The target is basic phospholipase A2 1 from Naja melanoleuca: NLYQFKNMIHCTVPNRPWWHFANYGCYCGRGGKGTPVDDLDRCCQIHDKCYDEAEKISGCWPYIKTYTYESCQGTLTCKDGGKCAASVCDCDRVAANCFARATYNDKNYNIDFNARCQ

The starting design is a 94-residue minibinder: SEEALEQMAFNFDVIRAMAAAGEVDLDKLMDALRQLRDDFVPEGNRAFHEAFARIEARAREMTLDELIDAIEQLFIDHGYAPTPEQRREIARRQ

Predicted structure:
């Protein structure tokens, strides 16, 4: 669920509040079209597509589905055997690690979505 | 645990945001609420499951906000979600 994803982000990117990733570029937070503005936005695009695939599983709500994971010294490990939980956990794990590798460009926070995300 | 209560409060906040966006119908909302039940409530808590089923049976007579409030109160009553006082304490620690 999104509480767990927030905590994964805190684990891999401890120097930034999680809401910095909730309104960034064309794909981080709301959105879902246009060319990603940078590598961080590409991480979010992949995450959005990953959620879209998970939603095809019957009764699978990525925002709400609770999964089981461990975080140990910045390492994230998904523990579930069920399809929905395992898929959502993997989406979130990959994105949190992707965020840690990407450069955060302050100018790409809160961009004009209608003008720039065609 | 305190973390479990924080998580549940966050889950209900997300559900309310989805409802406020105007894109959630009754069926989708009930699916989300059933997911919370399935993930957090033991099958052996018969009182919870019977009360949940009674609210579900009346869901078509309720607004989305009334439904969310009724289910969250059921979670609160069984200790699965924080009380208003506990929510204030959680917010104070932020």
């Amino acid at each position: 669920n999104l509480y767990q994803f927030k905590n994964m982000i805190h684990c891999t990117v401890p120097n930034r509040p999680w809401w910095h990733f909730a309104n960034y570029g064309c794909y981080c937070g709301r959105g879902g079209k246009g060319t990603p503005v940078d590598d961080l936005d590409r991480c979010c695009q992949i995450h959005d597509k990953c959620y879209d695939e998970a939603e095809k599983i019957s009764g699978c709500w990525p925002y709400i589905k609770t999964y089981t994971y461990e975080s140990c010294q910045g390492t994230l490990t998904c523990k579930d055997g069920g399809k929905c939980a395992a898929s959502v956990c993997d989406c979130d794990r990959v994105a949190a690690n992707c965020f840690a590798r990407a450069t955060y460009n302050d100018k790409n926070y809160n961009i004009d979505f209608n003008a720039r995300c065609q | 645990s305190e973390e479990a209560l924080e998580q549940m409060a966050f889950n209900f906040d997300v559900i309310r945001a989805m409802a406020a966006a105007g894109e959630v119908d009754l069926d989708k909302l009930m699916d989300a609420l059933r997911q919370l039940r399935d993930d957090f409530v033991p099958e052996g808590n018969r009182a919870f499951h019977e009360a949940f089923a009674r609210i579900e049976a009346r869901a078509r007579e309720m607004t989305l906000d009334e439904l969310i409030d009724a289910i969250e109160q059921l979670f609160i009553d069984h200790g699965y979600a924080p009380t208003p006082e506990q929510r204030r304490e959680i917010a104070r620690r932020q």

The site spans two parts of the target. One is the N-terminal region, including Asn1, Leu2, Tyr3 and Lys6, with Trp18 nearby. The other is a loop presenting Trp61, Tyr63, Ile64, Lys65 and Thr66. The binder's first helix reaches both parts, while its second lies along the loop.

All structures and outcomes here are computed predictions about the interface, with nothing measured. Each candidate is made from the best design so far, the incumbent, and compared with it.

## Candidate 1: F40Y

Q: Does F40Y do anything to binding at all?

A: Yes, it is predicted to weaken it. Phe40, on the binder's second helix, rests against target Thr66. Tyrosine adds only a hydroxyl, yet keeps no steady contact, and binder Phe10 also loses target Trp18. The longer side chain may fit poorly here, and Phe40 stays.

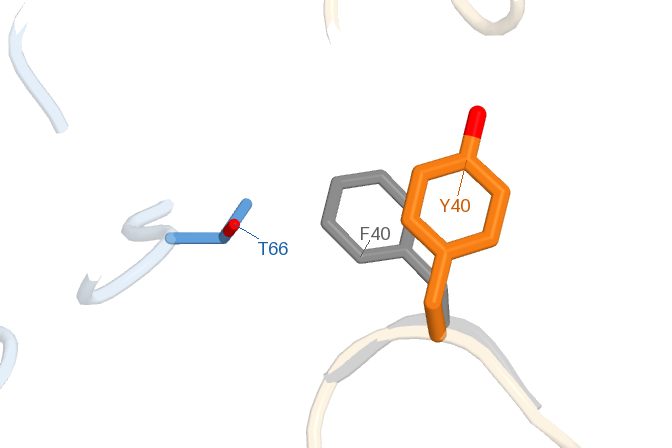
F40Y beside target Thr66, with the old side chain in gray, the new one in orange and the target in blue. Here and below, any dashes link polar atoms that lie close in one sampled model; the description keeps to bonds found in a majority of the models.

## Candidate 2: V14W

Q: Is V14W likely to reinforce the interaction?

A: No, it is predicted to undermine it severely. Val14, on the binder's first helix, sits against target Leu2, Tyr63 and Ile64. Tryptophan keeps those partners, but target Trp61 trades binder Asp31 for Val24 and Ala32. That shift suggests the bulky ring disturbs how the helices sit. Val14 stays.

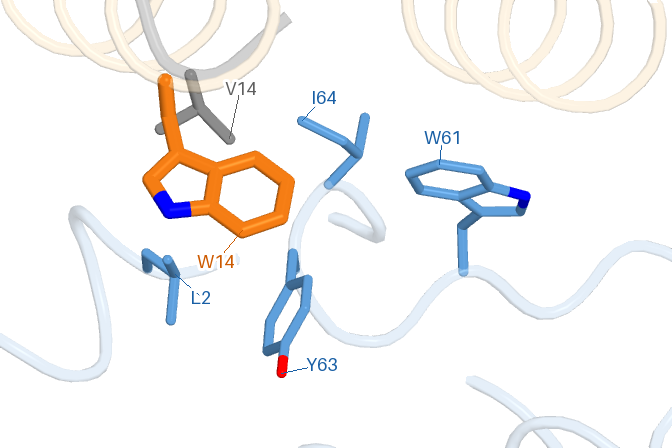
V14W with target Leu2, Trp61, Tyr63 and Ile64.

## Candidate 3: L64Q

Q: True or false: L64Q would favor binding, relative to the incumbent.

A: False; predicted binding is about the same. On the binder's fourth helix, neither leucine nor glutamine holds a target contact. Binder Asp39 gains a hydrogen bond to target Thr66 without evident benefit, and the replacement is dropped.

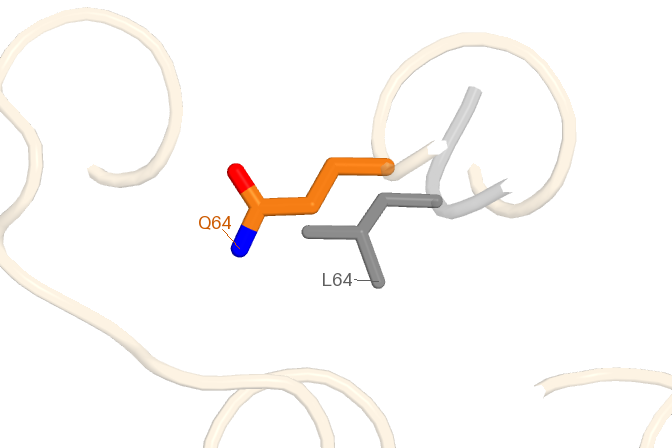
L64Q, with no target residue near enough to draw.

## Candidate 4: K28W, D31L, A32K

Q: What is the verdict on K28W, D31L and A32K together?

A: Highly detrimental, by prediction. On the binder's second helix, Lys28 and Asp31 lie against target Trp61, while Ala32 grazes Trp61 and Ile64. The candidate cannot be placed reliably on the target, so its contacts are unknown. A charged lysine beside those hydrophobic residues is a plausible problem, but no single replacement can be blamed. None is kept.

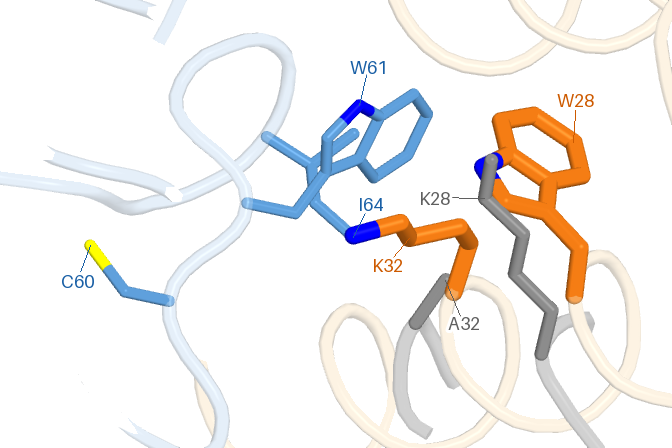
A32K and K28W with target Cys60, Trp61 and Ile64.

## Candidate 5: Q7T, D31A

Q: Do Q7T and D31A improve recognition of the target?

A: No, modelled recognition is far worse. On the binder's first helix, Thr7 touches target Tyr3 as Gln7 does. Ala31, however, lets go of target Trp61, as does binder Lys28, while Val24 and Ala32 pick it up. Binder Val14 also loses target Ile64. Shortening these side chains may unsettle the fit, though their effects cannot be separated. Both are dropped.

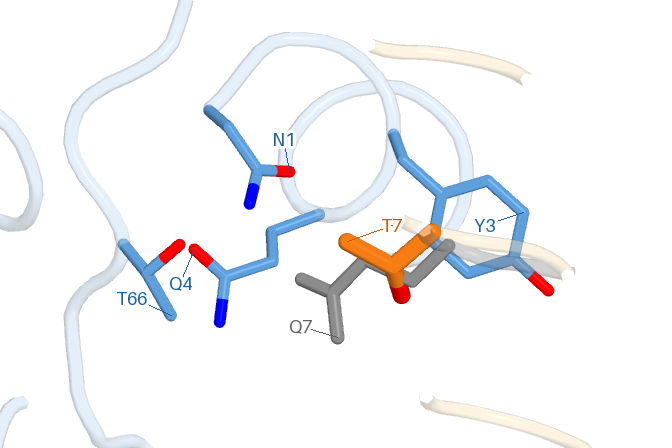
Q7T with target Asn1, Tyr3, Gln4 and Thr66.

## Candidate 6: F40H

Q: Would the F40H variant outcompete the incumbent?

A: Yes, the prediction is that it would. Histidine preserves the binder's packing against target Thr66 and adds a hydrogen bond to it. Threonine has both a methyl and a hydroxyl, so a compact, polar ring seems a natural partner. Tyrosine's polar group probably reaches too far. This candidate becomes the incumbent.

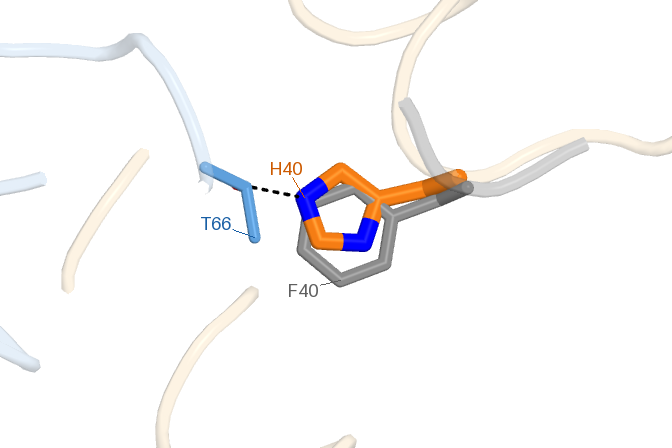
F40H beside target Thr66.

## Candidate 7: Q7M

Q: Does Q7M make any difference to binding?

A: Not really; it is computed to be neutral. Binder Gln7 now touches target Asn1 and Tyr3 and hydrogen-bonds to Asn1. Methionine keeps both neighbors but gives up the bond, perhaps making up for it with nonpolar packing. The incumbent stands.

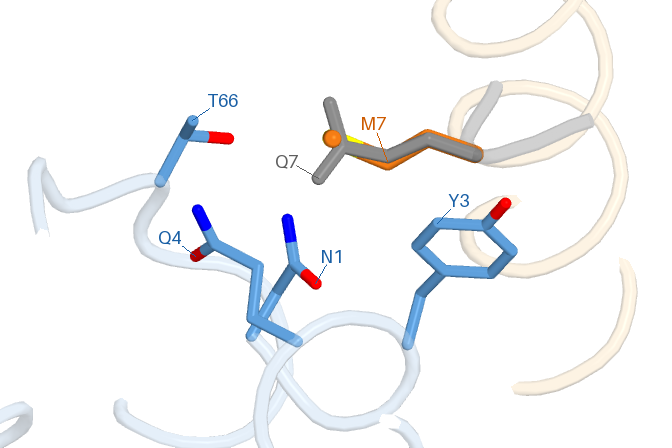
Q7M with target Asn1, Tyr3, Gln4 and Thr66.

## Candidate 8: Q7M, N11L

Q: Is the interaction likely to be reinforced by pairing Q7M with N11L?

A: Yes, a slight gain is predicted. On the binder's first helix, Asn11 only brushes target Asn1 and Ile64, whereas Leu11 settles against Asn1. Binder Met7 lies against target Tyr3 and Gln4. Since Q7M alone is neutral, leucine's fuller packing probably supplies the gain, possibly with methionine's help. Both replacements carry forward.

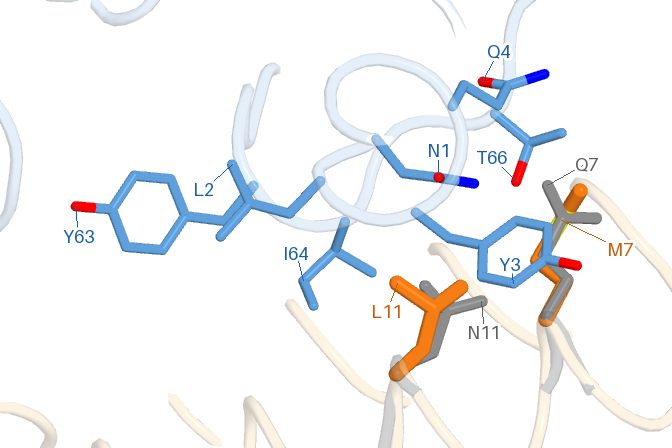
Q7M and N11L with target Asn1, Leu2, Tyr3, Gln4, Tyr63, Ile64 and Thr66.

## Candidate 9: D31S

Q: True or false: D31S would favor binding.

A: False; binding is expected to stay about level. Binder Ser31 keeps aspartate's contact with target Trp61 and adds a hydrogen bond. Binder Gln35 also meets Trp61 and bonds to its backbone, and Val14 picks up target Ile64. These extra contacts leave the flat result unexplained, and the incumbent stands.

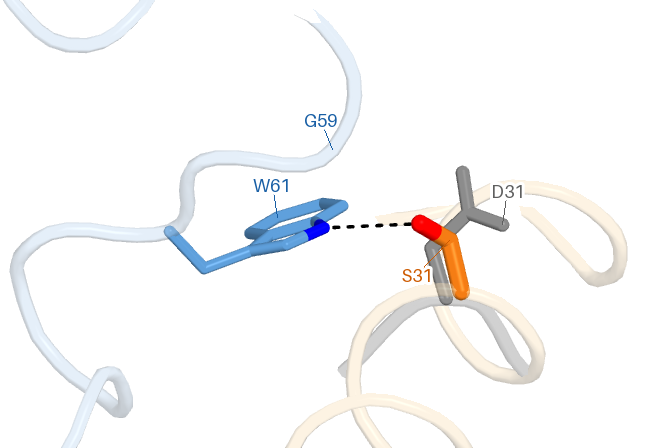
D31S with target Gly59 and Trp61.

## Candidate 10: M7Q, E23R, K28R

Q: What is the verdict on M7Q, E23R and K28R?

A: Neutral, as modelled. Binder Gln7 keeps target Tyr3, loses Gln4 and recovers its hydrogen bond to Asn1. In a binder loop, Glu23 forms a salt bridge with target Arg30, whereas Arg23 merely skims target Gly31 and Tyr63. Binder Arg28 leans on target Trp61 as lysine does. Gains and losses may cancel, or each may be small. None is kept.

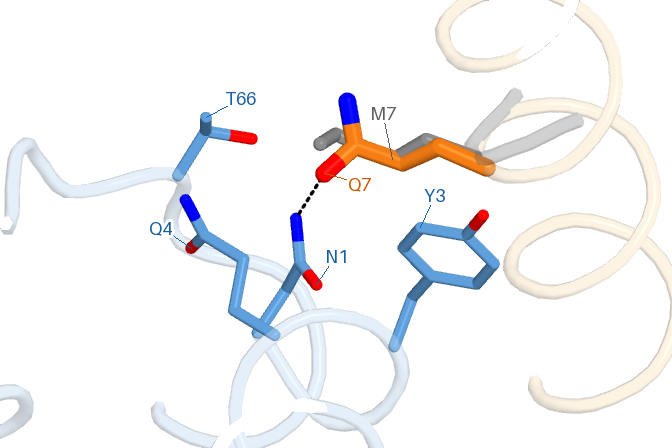
M7Q with target Asn1, Tyr3, Gln4 and Thr66.

## Candidate 11: D31S, A32I, R58E

Q: Do D31S, A32I and R58E confer better recognition?

A: Yes, predicted recognition improves. Where binder Ala32 hardly reaches target Trp61 and Ile64, Ile32 packs against both. The contacts gained with D31S alone reappear, and position 58, on the binder's third helix, has no lasting target contact either way. Because D31S alone is neutral, isoleucine filling a hydrophobic gap is the likeliest explanation, although it is not tested separately. All three join the incumbent.

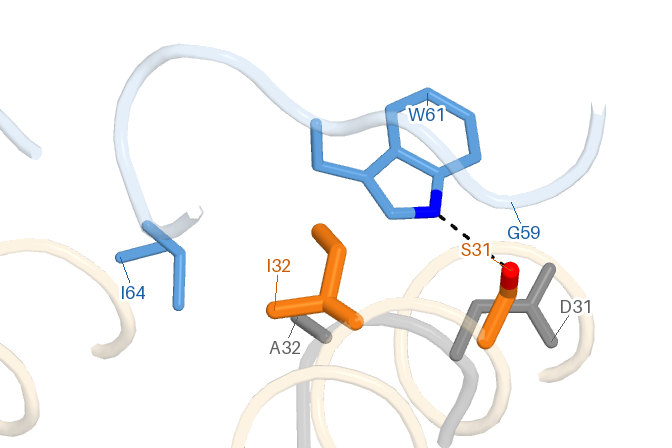
A32I and D31S with target Gly59, Trp61 and Ile64.

## Candidate 12: L11H

Q: Would the L11H variant outcompete the incumbent?

A: No, it is predicted to lose by a wide margin. Binder Leu11 now contacts target Asn1 and Ile64. Histidine keeps both and even hydrogen-bonds to Asn1, so the contacts do not explain the drop. Burying a rigid, polar ring beside Ile64 may cost more than the bond repays. Leu11 stays.

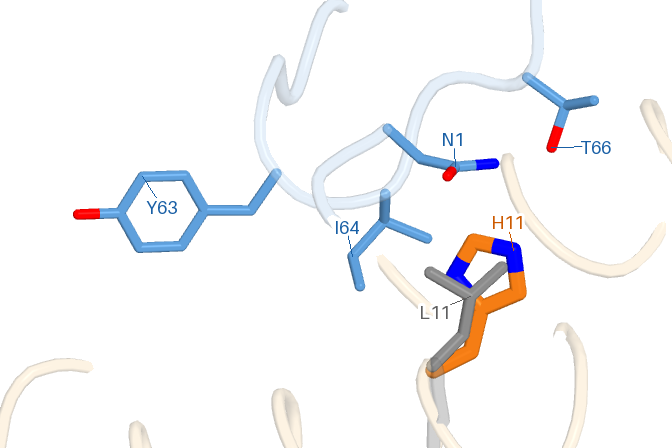
L11H with target Asn1, Tyr63, Ile64 and Thr66.

## Candidate 13: S31L

Q: Does S31L change binding at all?

A: Not appreciably, in the prediction. Binder Leu31 still touches target Trp61, but serine's hydrogen bond goes, along with binder Gln35's packing and backbone bond there. Aspartate, serine and leucine all reach Trp61, which suggests that touching it matters more than bonding to it. Ser31 stays.

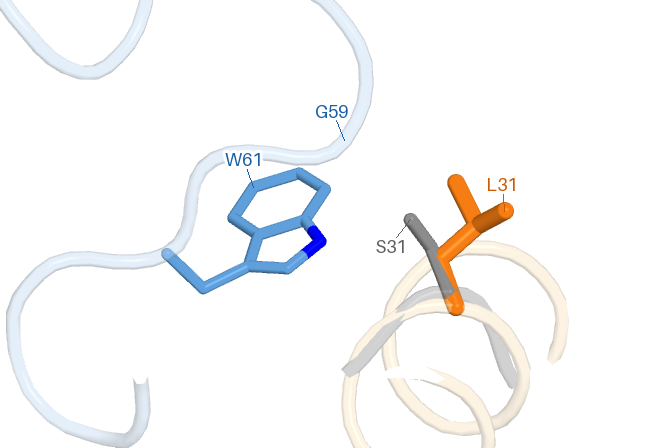
S31L with target Gly59 and Trp61.

## Candidate 14: H40F

Q: Is H40F likely to reinforce the interaction?

A: No, it is expected to undermine it. Binder Phe40 still rests on target Thr66, but its ring cannot make histidine's hydrogen bond. This mirrors candidate 6 and supports the idea that this particular bond is useful. His40 stays.

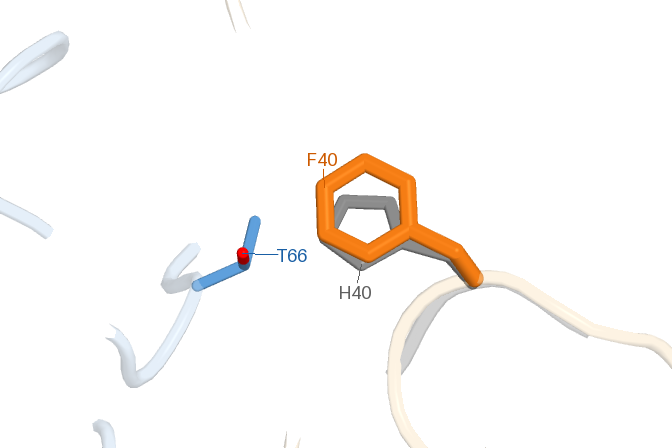
H40F beside target Thr66.

## Candidate 15: E6L, L11S, Q35S

Q: True or false: E6L, L11S and Q35S together would favor binding.

A: False; they are predicted to disfavor it. On the binder's first helix, Leu6 touches target Tyr3 without glutamate's hydrogen bond, and Ser11 scarcely reaches leucine's partners, Asn1 and Ile64. Binder Ser35 loses glutamine's bond to the target Trp61 backbone and most of its contact with Trp61 and Lys65.

Binder Glu3 gains a hydrogen bond to target Tyr3, and Met7 reaches target Asn1 and Gln4, apparently without making up the difference. The blame cannot be divided among the replacements, and none is kept.

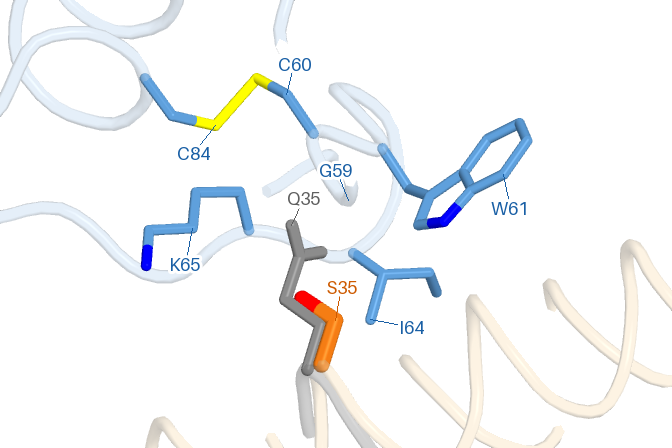
Q35S with target Gly59, Cys60, Trp61, Ile64, Lys65 and Cys84.

## The resulting design

The best design overall is candidate 11: SEEALEMMAFLFDVIRAMAAAGEVDLDKLMSILRQLRDDHVPEGNRAFHEAFARIEAEAREMTLDELIDAIEQLFIDHGYAPTPEQRREIARRQ

It carries Q7M, N11L, D31S, A32I, F40H and R58E. Its interface is confidently modelled, and its predicted binding is far better than the starting design's.

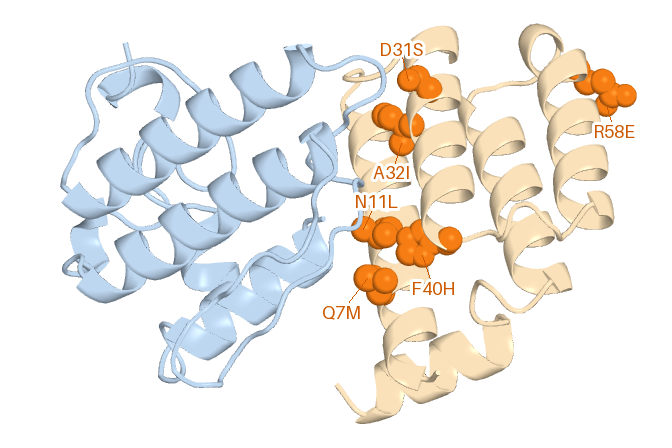
The final complex, with the target in pale blue, the binder in pale orange and side chains that differ from the start as orange spheres.

## What this target wants

On the binder's first helix, the predictions favor moderately sized hydrophobic side chains: Leu11 against target Asn1 and Ile64, and Val14 against Leu2, Tyr63 and Ile64. Position 7 accepts methionine or glutamine beside target Tyr3, which binder Glu3 and Glu6 also contact.

On the second helix, they favor histidine at 40 to pack and hydrogen-bond with target Thr66, and probably a branched hydrophobic residue at 32 to bridge Trp61 and Ile64. Position 31 tolerates varied side chains that still reach target Trp61.

Binder Phe10, Ile15, Met18 and Leu36 supply further packing, and Asp39 forms a salt bridge with target Lys65, though alternatives to these are untested.

The predictions argue against tryptophan at binder position 14, histidine at 11, and tyrosine or phenylalanine at 40. Combined replacements also suggest caution with lysine at 32 and with shortening side chains at 11, 31 or 35 until they lose contact. An added hydrogen bond appears to help only when the side chain carrying it also fits.